# Mutating a nanobody against a DUF1844 domain

The surface this nanobody covers is mostly helical, bordered by loops and a short strand, and it mixes acidic and amide side chains with a few hydrophobic ones. It belongs to a DUF1844 domain-containing protein from an unclassified Curtobacterium.

Target sequence: MTNITPAAAAARENARTNGGQFGEQQHAEASAGVVRPLPKPEDFHQDFADAVRDADRAANGDSNDDEHDALIDLNAAAEGYLEAHRRAGTLDLDSIVTGPNGQQQPSFHAALKRMVDRTEEVTGDDGSNDDEFDHLNNFKEVVRSHFDLPEDDED

Starting nanobody: EVQLQASGGGLVQAGGSLRLSCAASGSISLNGQSAWYRQSPGKERELVAKSLEFYTIYADSVKGRFTISNDAAKNTVDLQMNSLKPEDTAVYYCNAVYTRYLGGGHRLYQVWGQGTQVTVSS

Backbone model:
């Protein structure tokens, strides 16, 4: 069972509704007289930590369902994080980071967006469980490195 | 059985350069996840650099001085180390992560090379 923070739960709900039913979501919030605070980028750090831990455990297990669930949770945290940065005006999908040795690579936000796009590909009709597993293991390492998250001590 | 062979260590003056190389035996590809770690006496092994599909990671202490690279034709991962400092003295280990697809399942495996000593004199 995946434990998800209130911020990640709110991000999942927003992502699910923003794609389709603007009127109902906005009306429900107004009718309750309560507007839930939208998550800030920092509110996703625990969700990333939890998702990476679950991804490590799935990588050492035998369950395709656990692999899929870990990927979906990691992807939801990433989508929420990028959207929080978009709302804050701090989203940077276009920067290329140049190290002192001239090596170029995408910014973290650009790398994360590529991982989110890849999730759609591997979970779509033409994807496979092998593709999901390979993607999960790359995705978790990009996230782990950026947030300096611990590795699972499995040996 | 998959094995990694690390080479290229040695003694070098501070400010100098070395290139470490890690070659895989067997039928794995180093295009996935490969890395260099190091360990100084009395310290835990630490990540130096990691190569992912389209993203590279460096320890803060080596950013700008070290470059990880893959050569798919030779199936190697190299670590170019420039502007070496005495604190870079360590045993350097290469690591790769690969997937084996078993009937209906997946297993993620790590494999480590033998260490190669790098010593940087002041």
């Amino acid at each position: 069972m995946t434990n998800i923070t209130p911020a990640a739960a709110a991000a999942r709900e927003n992502a699910r509704t923003n794609g389709g039913q603007f009127g109902e979501q906005q009306h429900a919030e107004a009718s309750a007289g309560v507007v839930r605070p939208l998550p800030k980028p920092e509110d996703f750090h625990q969700d990333f930590a939890d998702a990476v831990r679950d991804a490590d455990r799935a990588a050492n297990g035998d369950s395709n369902d656990d692999e899929h669930d870990a990927l979906i949770d990691l992807n939801a945290a990433a989508e929420g994080y990028l959207e929080a940065h978009r709302r804050a005006g701090t989203l940077d999908l276009d920067s290329i980071v140049t190290g002192p040795n001239g090596q170029q690579q995408p910014s973290f936000h650009a790398a994360l967006k590529r991982m989110v796009d890849r999730t759609e590909e591997v979970t779509g009709d033409d994807g496979s469980n092998d593709d999901e597993f390979d993607h999960l293991n790359n995705f978790k390492e990009v996230v782990r490195s950026h947030f300096d998250l611990p590795e699972d001590d499995e040996d | 059985e998959v094995q990694l062979q690390a080479s290229g260590g040695g003694l070098v003056q501070a400010g100098g350069s070395l290139r470490l190389s890690c070659a895989a035996s067997g039928s794995i590809s180093l295009n996935g996840q490969s890395a260099w770690y190091r360990q100084s006496p009395g310290k835990e092994r630490e990540l130096v650099a990691k190569s992912l599909e389209f993203y590279t990671i460096y320890a803060d202490s080596v950013k700008g001085r070290f470059t990880i690279s893959n050569d798919a034709a030779k199936n190697t991962v190299d670590l170019q180390m420039n502007s070496l400092k005495p604190e870079d003295t360590a045993v350097y280990y290469c690591n790769a992560v690969y997937t084996r697809y078993l009937g209906g399942g997946h297993r993620l495996y790590q494999v480590w090379g033998q260490g190669t000593q790098v010593t940087v004199s002041s």

All structures and binding outcomes here come from computation, and none is a laboratory measurement. Residues are numbered sequentially along each chain, without an antibody numbering scheme.

At the start, the binder's CDR2 lies across target Q105, A111, R114, M115, E141, V142 and S145, while CDR3 meets the area around target D130, F133 and D134. Each mutant is compared with the parent sequence, meaning the best design up to that point.

## E53H+Y101N+G104T+H106N

Does E53H+Y101N+G104T+H106N improve or worsen predicted binding?

Result: It worsens it, and the mutant cannot be placed reliably on the target. In the parent's CDR3, Y101 rests against target D130 and hydrogen-bonds to D134, while H106 bonds to target N64, E67 and D130. Binder E53 and G104 only graze the surface. Shortening both ring-bearing residues may cost CDR3 its reach, but no single mutation can be blamed.

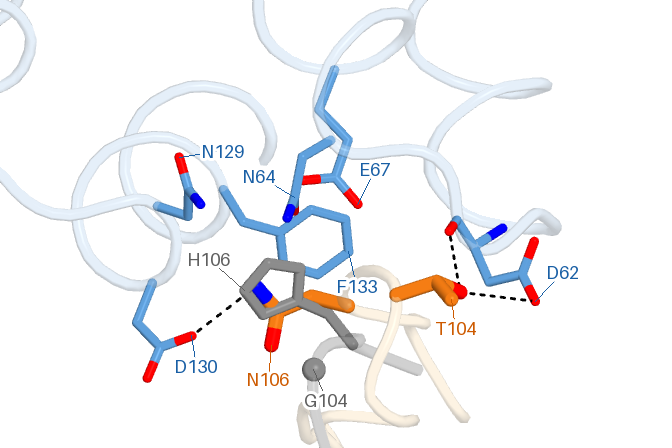
H106N and G104T near target N64, E67, D130 and F133, with old side chains in gray, new ones in orange and target residues in blue. The close-ups each come from a single predicted structure, whose polar contacts are dashed; some don't hold up in repeat predictions, and the text doesn't count them.

## F54L+Y55R+R107G+L108G

Would F54L+Y55R+R107G+L108G make the modelled binding worse or better?

Result: Much worse, with no dependable docking arrangement. In CDR2, F54 normally lies against target R114 and M115, and Y55 against Q105, A111 and V142. In CDR3, L108 covers target A59, F133 and N137, while R107 makes little contact. The mutant removes two aromatic rings and strips two side chains entirely, probably sacrificing nonpolar contact in both loops.

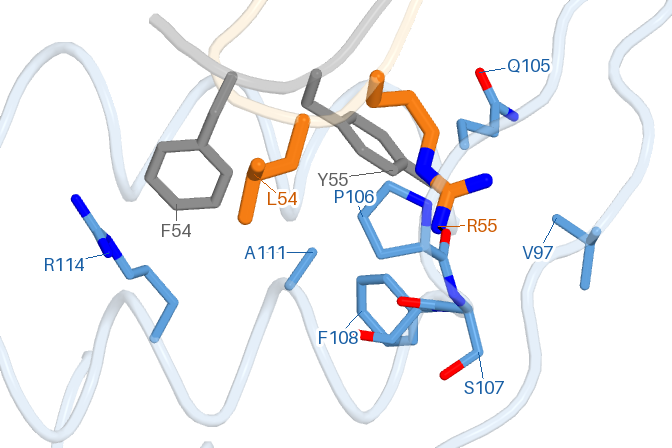
Y55R and F54L beside target Q105, F108, A111 and R114.

## T56K

Is T56K expected to weaken or strengthen the binder's grip?

Result: It strengthens the predicted grip. T56 in CDR2 hydrogen-bonds to target Q105, on the short strand, through both backbone and side chain. Lysine keeps only the backbone bond, so the threonine hydroxyl appears dispensable. A positive charge may suit this acidic target, but the contacts do not explain the gain. T56K joins the parent sequence.

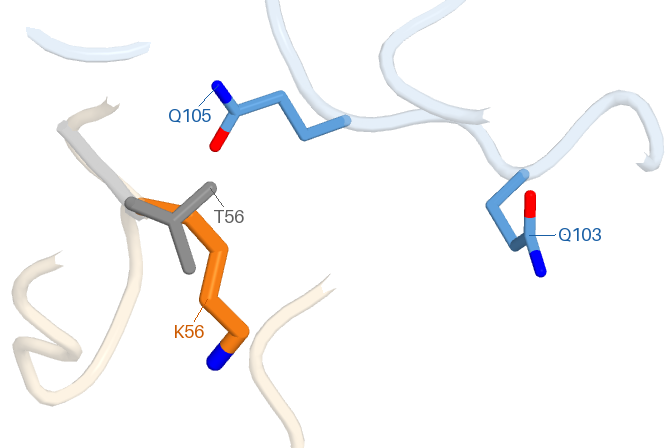
T56K next to target Q103 and Q105.

## I57T

What is the net effect on computed binding when the parent sequence takes I57T?

Result: A net loss. Both isoleucine and threonine at this CDR2 position sit against target S145, and the mutant even gains a hydrogen bond from framework T67 to target N101. The position may prefer a nonpolar side chain, though the contacts show no clear cause.

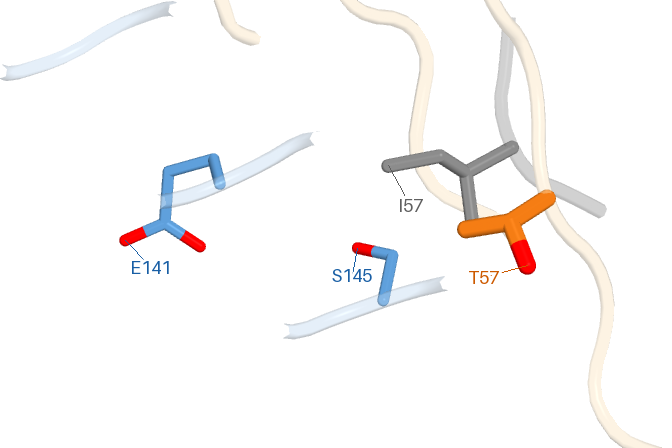
I57T with target E141 and S145.

## Q33N+K56P+I57V+G103R

If only mutants predicted to bind better are worth making, does Q33N+K56P+I57V+G103R qualify?

Result: It doesn't; predicted binding drops sharply and the modelled complex is uncertain. In the parent, Q33 of CDR1 hydrogen-bonds to target N138 and the backbone of N137, I57 touches target S145, and G103 has no lasting contact. Proline is a plausible culprit, since it lacks a backbone NH and could disrupt the bond from binder position 56 to target Q105, but it is not tested alone.

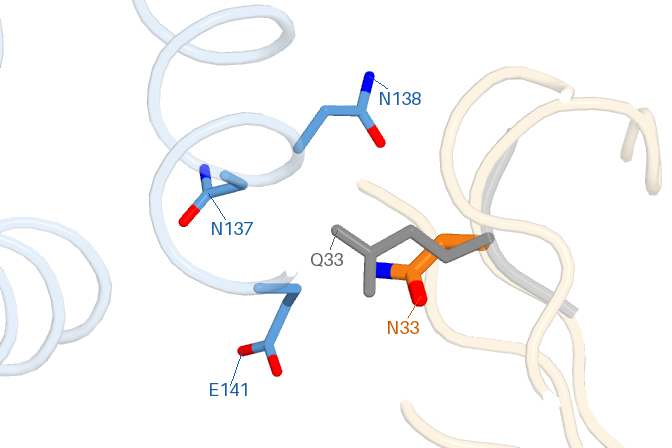
Q33N near target N137, N138 and E141, with the mutant laid onto the parent's pose.

## T99D

Does T99D improve or worsen binding in the model?

Result: It worsens it. T99 in CDR3 touches target F133 and hydrogen-bonds to D134. Aspartate keeps the F133 contact but trades the bond for a negative charge close to D134. Binder Y101 also loses its hold on target D130 and D134, and H106 its bond to E67, suggesting that repulsion unsettles the loop.

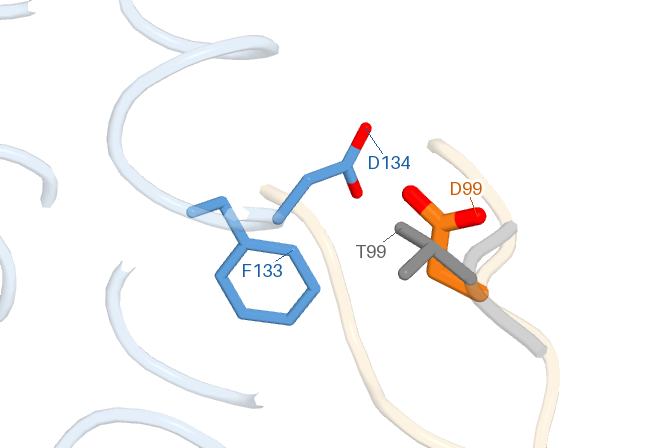
T99D beside target F133 and D134.

## L52H+T99A+Y101I+H106F

Would L52H+T99A+Y101I+H106F leave predicted binding worse or better?

Result: Far worse, and no trustworthy complex emerges. The CDR3 mutations remove the side-chain groups through which T99 and Y101 bond to target D134, and H106 to target E67 and D130. Nonpolar replacements cannot satisfy those carboxylates. Meanwhile, a polar histidine replaces L52 of CDR2 against target E141 and V142. Any of these could contribute.

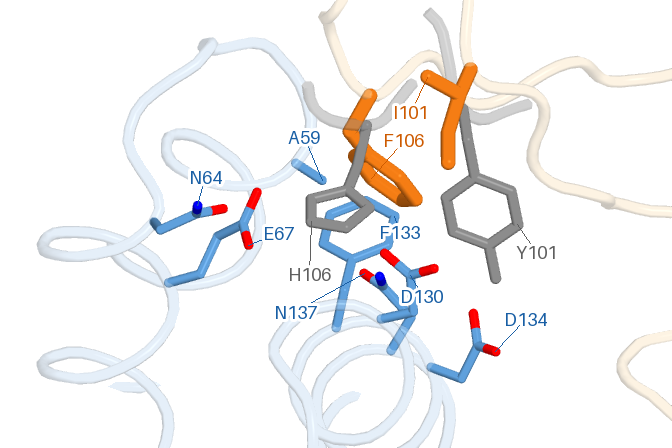
H106F and Y101I near target E67, D130, F133 and D134, with the mutant superposed on the parent's pose.

## Y55T

Does Y55T weaken or strengthen the modelled grip?

Result: It weakens it greatly, leaving the binder's position unresolved. The ring of Y55 spans target Q105, A111 and V142, linking the strand to the helical surface. Threonine keeps a hydroxyl but is probably too short to fill that space. As a lone mutation, it marks binder position 55 as important.

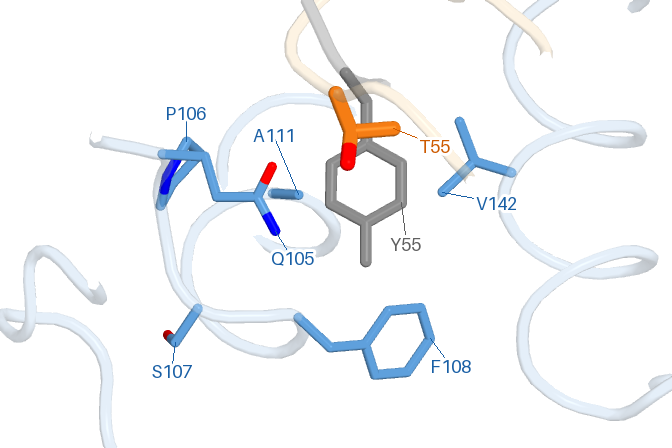
Y55T among target Q105, F108, A111 and V142.

## Y58R

What net effect is predicted for Y58R?

Result: A large loss, with no convincing bound arrangement. Y58 in CDR2 only brushes target T98, so its contacts do not account for this. The tyrosine may instead support the nanobody's own structure around CDR2.

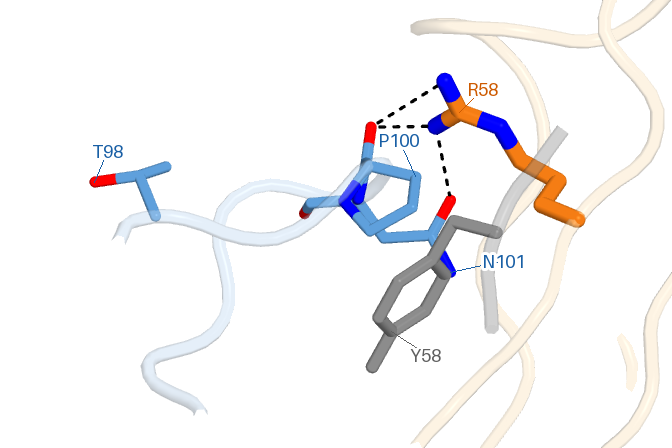
Y58R near target T98, P100 and N101.

## G32R+E53R+I57V+G104L

Does G32R+E53R+I57V+G104L qualify as a predicted improvement?

Result: It doesn't; computed binding goes down despite new contacts. Binder position 32, previously free of steady contact, forms a salt bridge with target D134. R53 engages target N138 more closely than glutamate does, but brings its charge near target R118. L104 reaches target D62, and V57 stays against S145.

However, binder Q33 loses its bond to the target N137 backbone, T99 its bond to D134, and Y101 its contact with D130. The additions may displace better interactions than they supply.

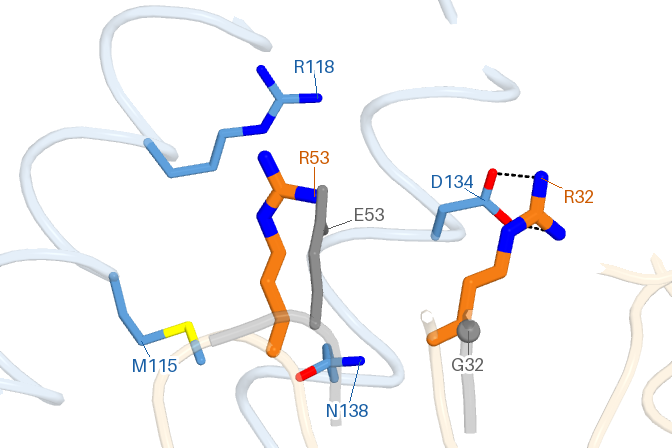
E53R and G32R with target M115, R118, D134 and N138.

## F54Y

Is F54Y predicted to improve or worsen binding?

Result: Neither; it looks about neutral. Tyrosine lies against target R114 and M115 just as phenylalanine does, and binder E53 gains a backbone hydrogen bond to target N138. The shared ring seems to do the work, with the hydroxyl adding little. The parent sequence keeps F54.

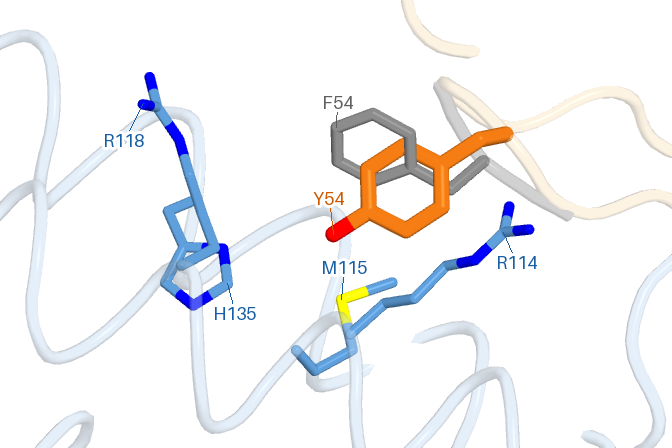
F54Y against target R114 and M115.

## L52P

Would L52P make computed binding worse or better?

Result: Much worse, and the model finds no reliable fit. L52 provides a nonpolar contact with target E141 and V142. Proline has less reach and restricts the backbone, so it may both lose this contact and distort the adjoining stretch of CDR2.

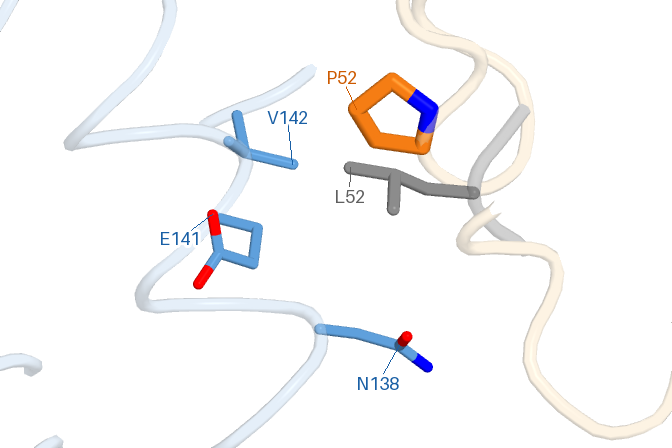
L52P near target N138, E141 and V142.

## E53N+Y55W+Y58R+L108S

Should E53N+Y55W+Y58R+L108S be expected to weaken or strengthen the grip?

Result: It weakens the predicted grip severely, with no well-defined complex. Tryptophan may crowd the space Y55 occupies by target A111 and V142, and serine gives up the bulk that L108 lays against target F133. E53 has little contact to lose. Since Y58R is already very damaging alone, this mutant says little about the other mutations.

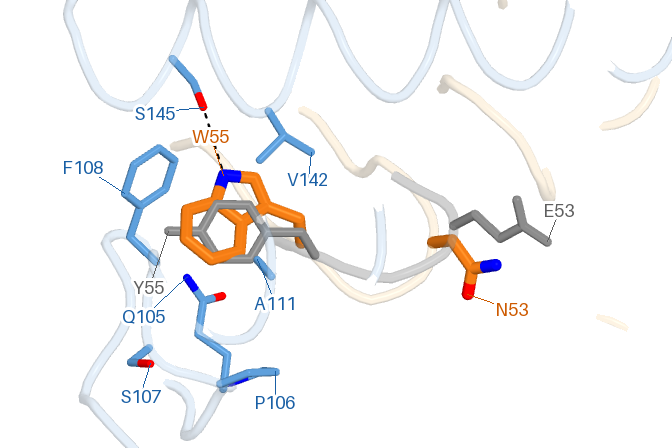
Y55W and E53N, shown with target Q105, F108, A111 and V142.

## Q33N+E53K+I57V+H106N

What does Q33N+E53K+I57V+H106N do to modelled binding overall?

Result: It gives a net gain. K53 lies along target M115 and N138, where glutamate only skims N138. Binder N106 keeps the bond to target D130 and the contact with F133, while letting go of E67 and N129. N33 gives up the bonds to target N137 and N138 and just reaches E141, and V57 eases away from S145.

Elsewhere, binder Y55 trades its contact with target Q105 for contact and a hydrogen bond with H146, and K50 loses its salt bridge to target E141. A better seating of CDR2 may outweigh the losses, but no mutation can take sole credit. Q33N, I57V and H106N all appear in earlier, poorer mutants, which shows how little a combination reveals about its members. All four mutations enter the parent sequence.

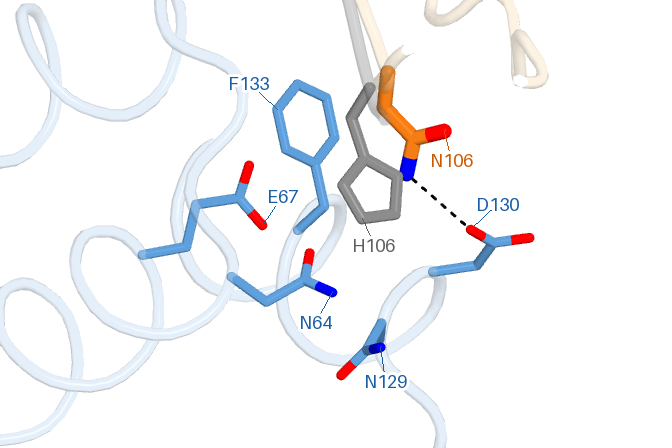
H106N with target E67, N129, D130 and F133.

## F54Y+Y55F+K56I+N106S

With a budget only for predicted gains, does F54Y+Y55F+K56I+N106S qualify?

Result: It doesn't; expected binding falls steeply and the binder's placement becomes doubtful. Y55F removes the hydroxyl that bonds to target H146, K56I puts a branched, uncharged residue beside target Q105, and serine at binder position 106 may fall short of target D130. F54Y is neutral in the earlier parent, which points suspicion toward the other three without separating them.

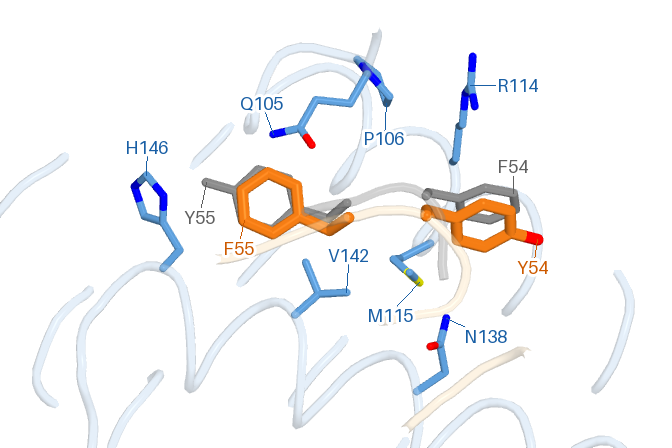
Y55F and F54Y near target R114, M115, V142 and H146.

## What this target wants from a binder

The best design carries Q33N+E53K+T56K+I57V+H106N. Its predicted binding is far better than that of the start, and its modelled interface is moderately confident.

Final sequence: EVQLQASGGGLVQAGGSLRLSCAASGSISLNGNSAWYRQSPGKERELVAKSLKFYKVYADSVKGRFTISNDAAKNTVDLQMNSLKPEDTAVYYCNAVYTRYLGGGNRLYQVWGQGTQVTVSS

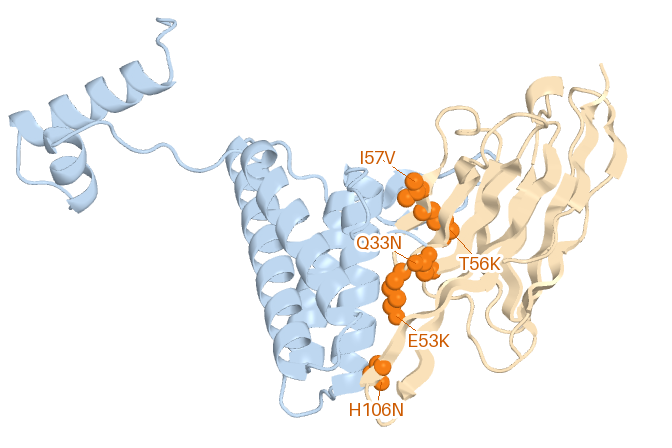
The final complex, with the target in pale blue, the binder in pale orange and side chains that differ from the start as orange spheres.

In CDR2, the predictions favor leucine at 52 against target E141 and V142, an aromatic ring at 54 against R114 and M115, and tyrosine at 55 among F108, A111, V142 and H146. Lysine suits position 56, whose backbone bonds to target Q105. Lysine at 53 and valine at 57 are supported only in combination, and Y58 is worth keeping despite its slight contact.

In CDR3, they favor uncharged hydrogen-bond donors facing the target's aspartates: T99 and Y101 for D134, and N106 for D130. Binder L108 covers target F133 and N137, and R107 forms a salt bridge with target D62 in the final model.

The predictions argue against a negative charge at binder position 99, proline at 52, threonine at 55 or 57, and arginine at 58. They also suggest caution with new contacts that come at the expense of the existing ones around target D130 and D134.